Researcher: The chemical problem here is a site of mixed character. Greasy and aromatic side chains sit beside histidines and lysines, and next to them runs a loop with backbone polar groups on offer. A binder has to bury the first, satisfy the last and avoid stranding charge in between. The target is a bacterial MobA/VirD2-like nuclease domain-containing protein, and the binder is a 73-residue minibinder. Everything we say about binding comes from computed structure predictions, not from measurements.
The target sequence is: MAITKIHPIKSTLNLAISYIVNGEKTDEQILVSTHKCHQETAHTQFLRTQNDAGTNGTVLARHLIKSFLPGETSPEMAHQIGLELCKKILKDKYEYVLSTHIDKGHIHNHIIFNNVNMVTGKCYQSNKKSYHQIRYQSDNLCKENNLSVIDEFYESYKRKYKTNGKSWYENEQSKKGTS
The starting binder is: MFSPLIEEIRDFLEFEFGINSKEQVRMTRKVLSLAKKGNFEEAREELDKFYEKFRMPGAYIFLRLAIEWFKNQ

A model of the two together, with the target as the first chain:
């Protein structure tokens, strides 16, 4: 069962990045990817982007964690899912660091992304809607790759974005073909 | 009683590692307080005691990185 969590980083950004890229004492190699930044300088690059955008809020970045069930996937597949999740929720508009590592058989994606959108200069809006979208995209990616999800949230969210058990196409065909 | 910085780190310890028992909280706060005061050897000794008792590798790695982070402040 895959679980997602997100929290703000206000003052410990360099510590958090150091933690997620640390490959200490696993039998398998940690996987790291970055977007619009370099692993070694991501902290400074995030701050520079914030300064250039003129933002001065208290949140520097967001830490998103996606945990996978033991034995369901490989580190390589989990890393690809993490990359796709970043594409779906950040849409290439935020600097980020993604790592995938194993802790006692549990695979985790760690995503630290800048609080500032590079295109708009606006801060990421952390609210109920954005969190539900993260959960939905995460669960959908798991389903697409034959991994477990928490059924009640996914099914409830999925139904909310479909019209009452019929697709838009079926509804439009009904209008044209009314008996 | 604790700095906003120590509270942010403690919140992460609970969030990521489930550190929530009285003894776990006491020992990890001691590590952080010692490191913040510059008592790095004592902080590391307390961290080793914490690991011996609770065997939490993720928390151990994070707190070791936190001690180094305080050194570089």
């Amino acid at each position: 069962m895959a679980i997602t969590k997100i929290h703000p980083i206000k003052s410990t950004l360099n510590l958090a990045i150091s933690y997620i890229v640390n490959g200490e004492k696993t039998d398998e190699q940690i996987l790291v990817s970055t977007h619009k930044c370099h692993q070694e300088t991501a902290h400074t690059q995030f701050l520079r982007t914030q300064n250039d955008a003129g933002t001065n809020g208290t949140v520097l970045a967001r830490h998103l964690i996606k945990s996978f069930l033991p034995g369901e996937t490989s580190p390589e597949m989990a890393h690809q899912i993490g990359l796709e999740l970043c594409k779906k929720i950040l849409k290439d508009k935020y600097e980020y660091v993604l790592s995938t590592h194993i802790d006692k058989g549990h695979i985790h994606n760690h995503i630290i992304f800048n609080n500032v959108n590079m295109v708009t200069g606006k801060c990421y809006q952390s609210n109920k809607k954005s969190y539900h979208q993260i959960r939905y995209q995460s669960d959908n990616l798991c389903k697409e790759n034959n991994l477990s999800v928490i059924d009640e949230f996914y099914e409830s969210y999925k139904r909310k974005y479909k019209t009452n058990g019929k697709s838009w196409y079926e509804n439009e065909q009904s209008k044209k073909g009314t008996s | 009683m604790f700095s906003p910085l120590i509270e942010e780190i403690r919140d992460f310890l609970e969030f990521e590692f489930g550190i929530n028992s009285k003894e776990q909280v006491r020992m990890t706060r001691k590590v952080l307080s010692l490191a913040k005061k510059g008592n790095f050897e004592e902080a590391r000794e307390e961290l080793d005691k914490f690991y011996e008792k609770f065997r939490m590798p993720g928390a151990y790695i994070f707190l070791r990185l936190a001690i180094e982070w305080f050194k570089n402040q």
What holds this starting design in place?

Modeller: In the predicted complex, two binder helices do the work. On helix 1, E8 hydrogen-bonds to the target loop K10, S11 and T12, including its backbone, while F12, F15 and F17 cover a patch that includes target H7, Y19, H63 and I65. E16 forms a salt bridge with target K5. On helix 4, F62, L65, A66 and W69 pack around target L15, Y19, N22 and T12, and R64 pairs with target E24.

Researcher: Take L5A/E16S, both on helix 1. Should I expect the pair to leave binding to the target intact, or change it?

Modeller: Change it, for the worse, and by a wide margin in the predictions. The starting design stays the parent. Binder residue 5 only grazes target S11 and T12, as leucine or as alanine. At 16, the salt bridge to target K5 goes, and serine makes just a slight contact with target I65. Losing a charge pair could plausibly hurt, but the two mutations came together, so neither can be blamed alone.

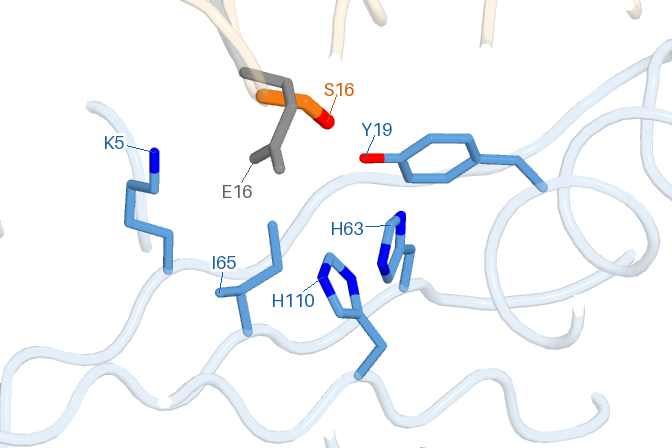
Close-up of E16S, with the old side chain in gray, the new one in orange and target residues K5, Y19, H63, I65 and H110 in blue. Throughout, dashed lines are the polar contacts of just the one model drawn; a bond that most other predictions lack is treated as absent in the text.

Researcher: Now F40Y/F62Y, one on helix 3 and one on helix 4. Is this a favourable change for binding the target?

Modeller: Yes, favourable: the double mutant is predicted to bind better, and it becomes the parent. Residue 40 has no steady target contact before or after. Y62 keeps the packing F62 had on target L15 and Y19, and nearby L65 now also reaches target S18. Tyrosine keeps the aromatic ring and adds a polar hydroxyl, which probably suits a partly exposed spot, but the round doesn't tell us which mutation helps.

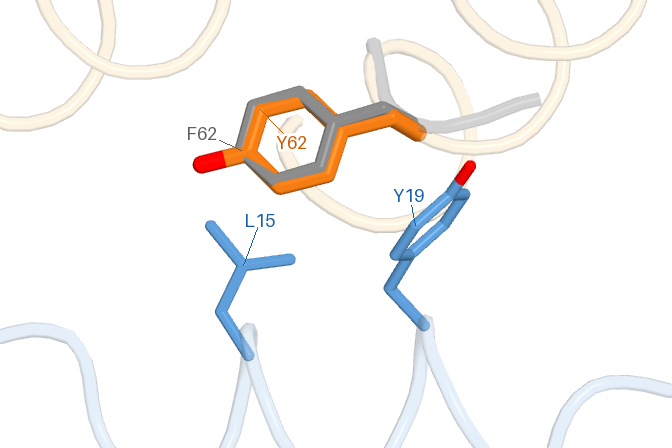
Close-up of F62Y, with target residues L15 and Y19.

Researcher: Back to position 5 on helix 1, this time with L5S alone. How would you rate it as a modification to the binder's binding?

Modeller: Harmful, most likely, and the predicted drop is large. The parent is unchanged. L5 had only a marginal contact with target S11 and T12, and S5 has no steady one. Yet the whole pose shifts: F12 comes off target H7, and I61 comes off target E24. So little direct contact is lost that I suspect L5 matters mostly inside the binder, where a small polar serine would be a poor substitute for a greasy side chain.

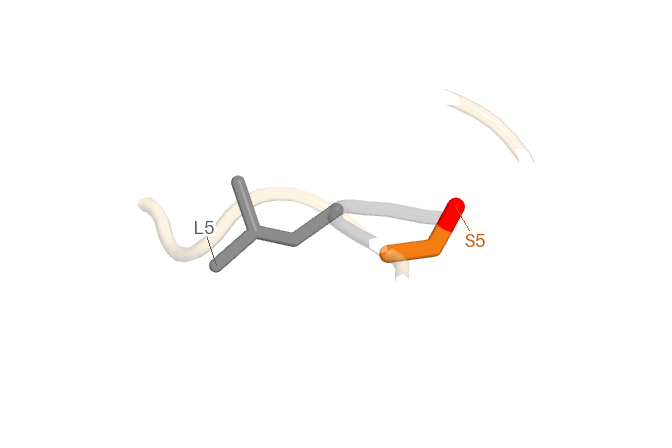
Close-up of L5S, with the old binder laid onto the new pose and no target residue close enough to be drawn.

Researcher: V31I is on helix 2, away from the interface. Does it cost us anything in binding to the target?

Modeller: No, it's predicted to gain binding, so V31I joins the parent. The contacts don't explain why. Neither valine nor isoleucine steadily touches the target at 31, and the one listed change is a loss, F12 packing on target H7. Isoleucine is slightly larger and just as greasy, so better filling inside the binder is possible, but that's a guess.

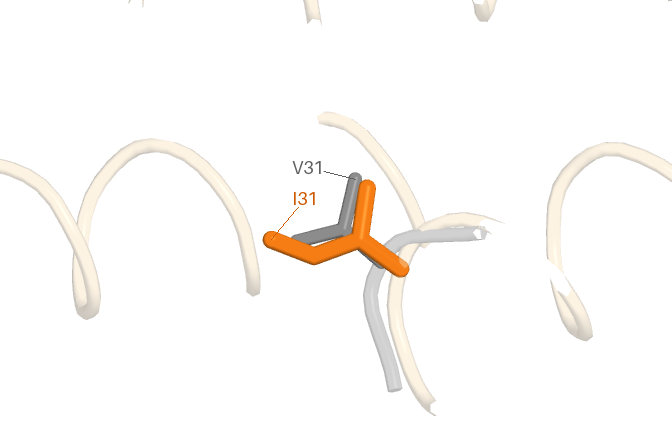
Close-up of V31I, with no target residue close enough to be drawn.

Researcher: Next is F17Y/P57N, with F17 on helix 1 and P57 on helix 4. How would you characterise the impact on the bound state?

Modeller: The bound state is destabilised, strongly so in the predictions, and the parent stands. F17 packs on target Y19; Y17 hydrogen-bonds to that same residue instead. P57 touches nothing steadily, while N57 lightly meets target D103 and K104. Meanwhile E16 loses its own hydrogen bond to target Y19, one the parent has. Perhaps one polar contact is simply being traded for another, but that hardly accounts for so large a drop, and the two mutations can't be separated.

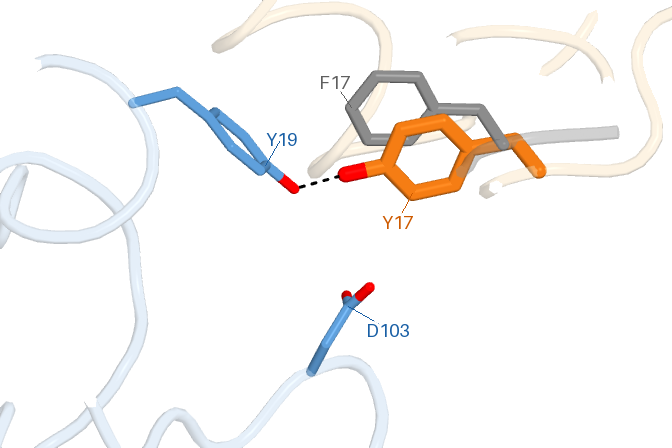
Close-up of F17Y, with target residues Y19 and D103.

Researcher: F70L is near the end of helix 4. Would you expect it to loosen this binder's hold on the target?

Modeller: Yes, the hold is predicted to loosen, plainly though not drastically. We keep the parent. Residue 70 has no steady target contact in either form, but two contacts on helix 1 disappear: I9 packing on target T12, and the E16 hydrogen bond to target Y19. Leucine is smaller than phenylalanine and not aromatic, so it may support the binder's own fold less well.

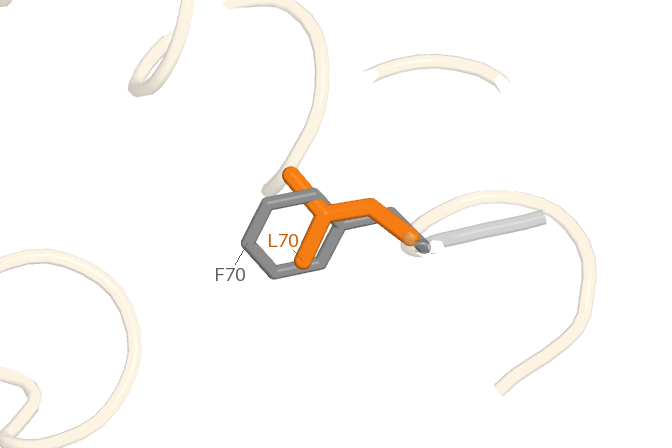
Close-up of F70L, with no target residue close enough to be drawn.

Researcher: A66 is on helix 4, facing the target. Should I expect A66V to leave binding intact, or change it?

Modeller: Change it, for the worse, with a large predicted loss. The parent stays. V66 still packs on target L15, just as A66 does, but its neighbours suffer: I9 and W69 both lose target T12, and L65 loses target N22. The likely reason is size, with the extra bulk at 66 costing the side chains around it their fit.

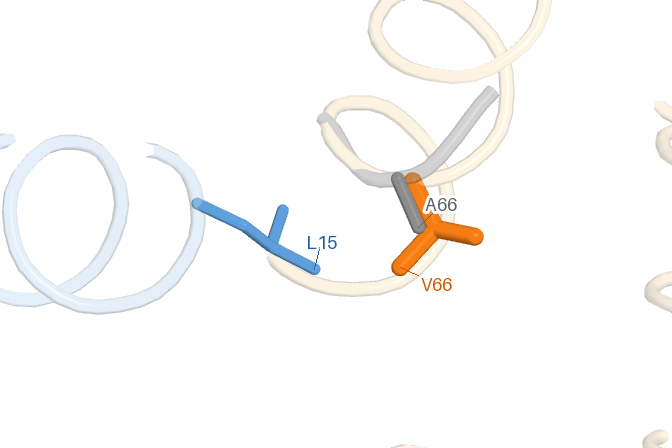
Close-up of A66V, with target residue L15.

Researcher: One residue earlier on helix 4, could you say whether L65I is a favourable change for binding the target?

Modeller: No, unfavourable, and the predicted decline is steep. The parent carries on. L65 packs on target Y19 and N22. With isoleucine, the model can't settle on a placement worth trusting, so there are no new contacts to read. Isoleucine is as greasy as leucine but branches closer to the backbone, so shape rather than polarity is the probable issue.

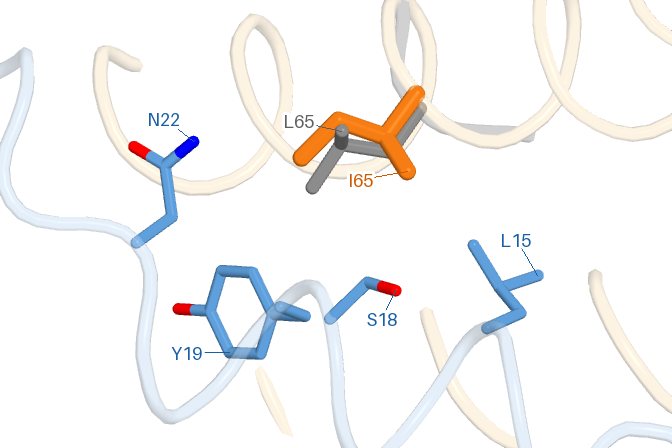
Close-up of L65I laid onto the earlier design's pose, with target residues L15, S18, Y19 and N22.

Researcher: At 66 again, how would you rate A66Y as a modification to the binder's binding?

Modeller: Harmful, most likely, and by a large predicted margin. The parent holds its place. The binder now sits differently on the target: instead of packing on target L15, Y66 packs on target L69 and hydrogen-bonds to the backbone of target P70. The new contacts are reasonable in themselves, but tyrosine is probably far too big for the space alanine occupied.

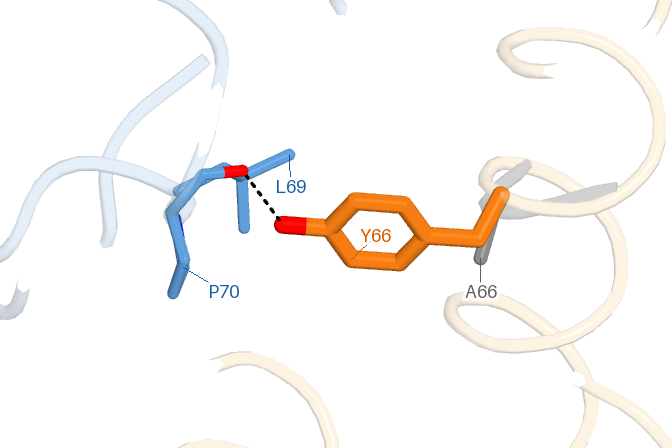
Close-up of A66Y, with the old binder laid onto the new pose and target residues L69 and P70.

Researcher: And A66I, which is greasy and smaller than tyrosine? Does it cost us anything in binding to the target?

Modeller: Yes, binding is predicted to be lost, again heavily, and the parent remains. A66 packs on target L15, but the isoleucine version gives no pose firm enough to interpret. As with valine and tyrosine, added bulk is the simplest explanation.

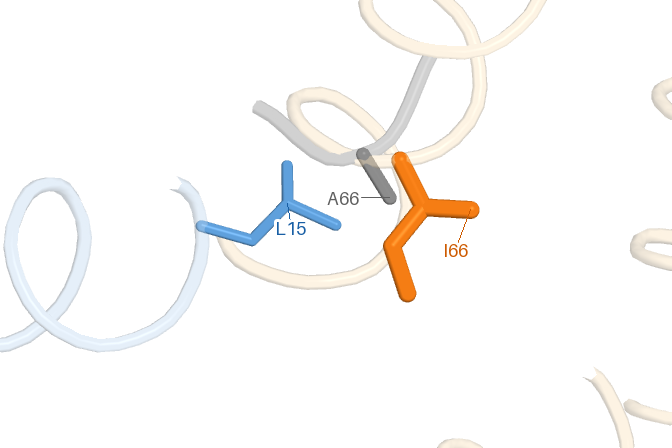
Close-up of A66I, with target residue L15.

Researcher: Let's try more surface at 65. How would you characterise the impact of L65F on the bound state?

Modeller: The bound state is destabilised, with a large predicted penalty, so the parent is kept. F65 actually touches more of the target than L65 did, adding S18 and G23 to Y19 and N22. But the pose shifts, and helix 1 pays: F12, E16 and F17 all lose their contacts with target Y19. The larger ring seems to win local contact at the expense of the rest of the interface.

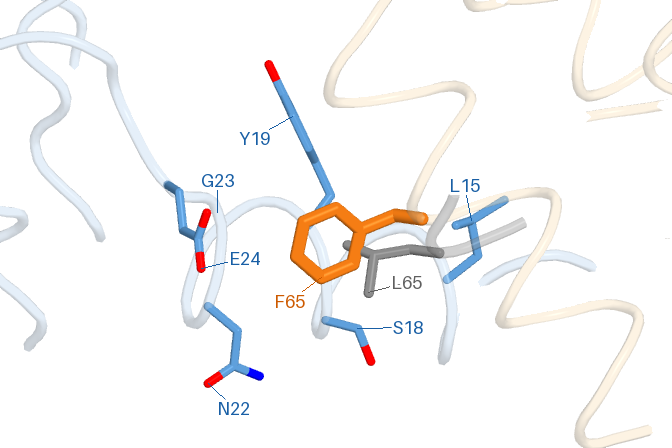
Close-up of L65F, with target residues L15, S18, Y19, N22, G23 and E24.

Researcher: Position 16 hasn't been tested alone. Would you expect E16T to loosen this binder's hold on the target?

Modeller: No, it's predicted to tighten it, and E16T is carried into the parent. E16 hydrogen-bonds to target Y19; T16 gives that up and packs on target I65. Around it, F12 gains target A16, F15 gains target H63, and I61 gains target Y19. Threonine is smaller and uncharged, with a methyl group that probably suits greasy I65 better than a carboxylate does.

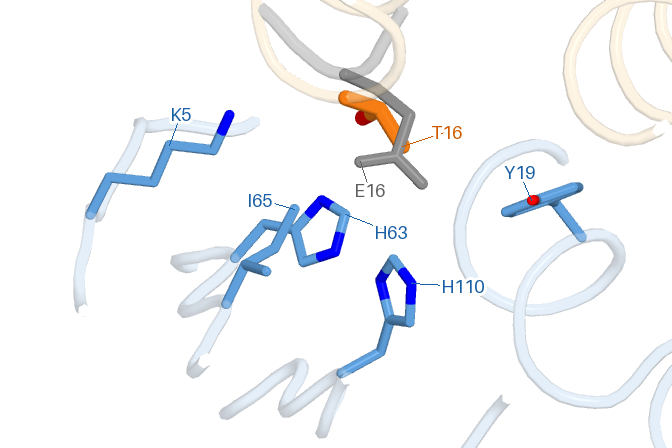
Close-up of E16T, with target residues K5, Y19, H63, I65 and H110.

Researcher: Now E8K/L65A, one mutation on each contacting helix. Should I expect binding to stay intact, or change?

Modeller: Change, for the worse, and severely in the predictions. The parent is untouched. E8 hydrogen-bonds to target K10, S11 and T12, and L65 packs on target S18, Y19 and N22. With both replaced, no dependable pose emerges. Lysine reverses the charge beside target K10, which should be unfavourable, but this round can't divide the damage between the two.

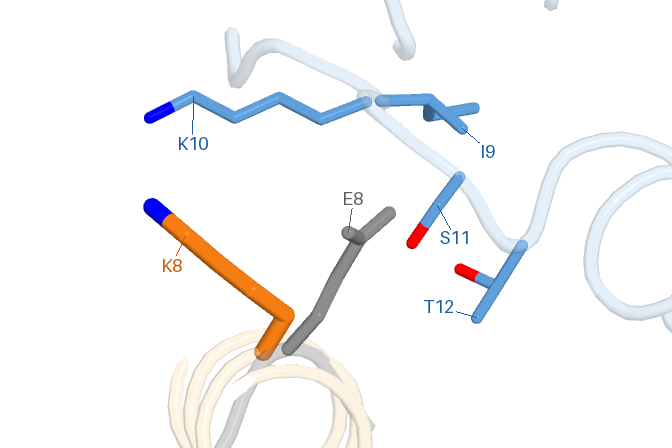
Close-up of E8K laid onto the earlier design's pose, with target residues I9, K10, S11 and T12.

Researcher: Then take position 8 by itself. Could you say whether E8L is a favourable change for binding the target?

Modeller: No, unfavourable, with another large predicted loss, and the parent stays. Leucine is about as long as glutamate but can't form the side-chain hydrogen bonds that E8 makes to the target loop, and the model again finds no placement it can stand behind. Those polar bonds are probably what the loop needs from this position.

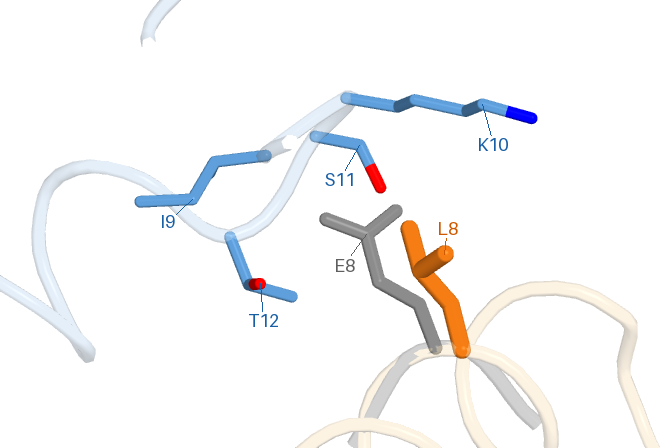
Close-up of E8L laid onto the earlier design's pose, with target residues I9, K10, S11 and T12.

Researcher: And the other half, L65A alone? How would you rate it as a modification to the binder's binding?

Modeller: Harmful, most likely, and the predicted loss is large here too. No change to the parent. A65 drops target S18, Y19 and N22 and only brushes target L15. I61 also loses target Y19, and a new hydrogen bond from W69 to target N14 doesn't make up for it. Alanine is probably just too small to fill the space.

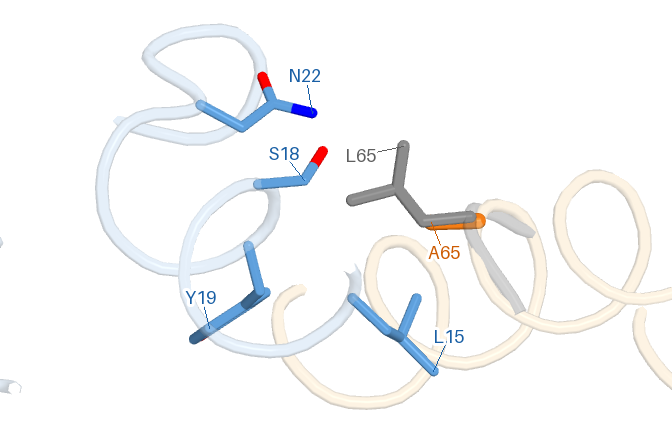
Close-up of L65A, with target residues L15, S18, Y19 and N22.

Researcher: L65I failed to give a clear pose before, but the parent now has T16. Does L65I cost us anything in binding this time?

Modeller: Yes, binding is predicted to be lost, though less severely than before, and the parent is retained. This time the pose is readable: I65 packs on target L15, S18 and N22 but gives up Y19, and W69 loses target T12. The same greasy character in a different shape still seems to fit less well.

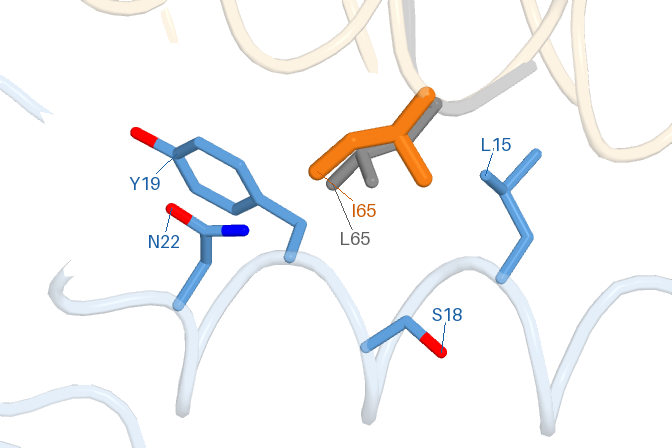
Close-up of L65I in the parent carrying T16, with target residues L15, S18, Y19 and N22.

Researcher: So where does the design end up?

Modeller: The best design is the start plus F40Y/F62Y, V31I and E16T. It's predicted to be far better than the start, with a confidently modelled interface. Whether it really binds is unknown.
The final binder is: MFSPLIEEIRDFLEFTFGINSKEQVRMTRKILSLAKKGNYEEAREELDKFYEKFRMPGAYIYLRLAIEWFKNQ

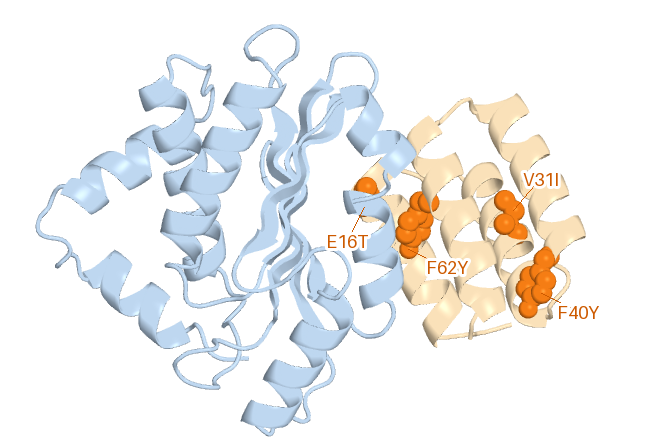
The whole final complex, with the target in pale blue, the binder in pale orange and the side chains that differ from the start as orange spheres.

Researcher: What does this target want from a binder, then?

Modeller: The predictions favour an acidic, hydrogen-bonding side chain at 8 to hold the target's K10–T12 loop; leucine fails there, and lysine fails alongside L65A. At 65 they favour leucine itself, set against target S18, Y19 and N22: alanine, isoleucine and phenylalanine all do worse. At 66 they favour something as small as alanine against target L15, since valine, isoleucine and tyrosine all cost binding.

At 16, threonine against target I65 is preferred to glutamate, while serine was seen only alongside L5A. Aromatic residues at 12, 15, 17 and 62 cover the patch around target Y19 and H63. Tyrosine at 62 came in with F40Y, so its own share is unclear, and F17Y failed only in company with P57N. W69 and the R64 salt bridge to target E24 look useful but weren't tested.

Avoid extra bulk at 66, and don't judge a mutation by its local contacts alone, because F65 gained some and still lost overall. Be careful away from the interface too: L5S and F70L are predicted to hurt and V31I to help, with little or no direct contact to explain any of them.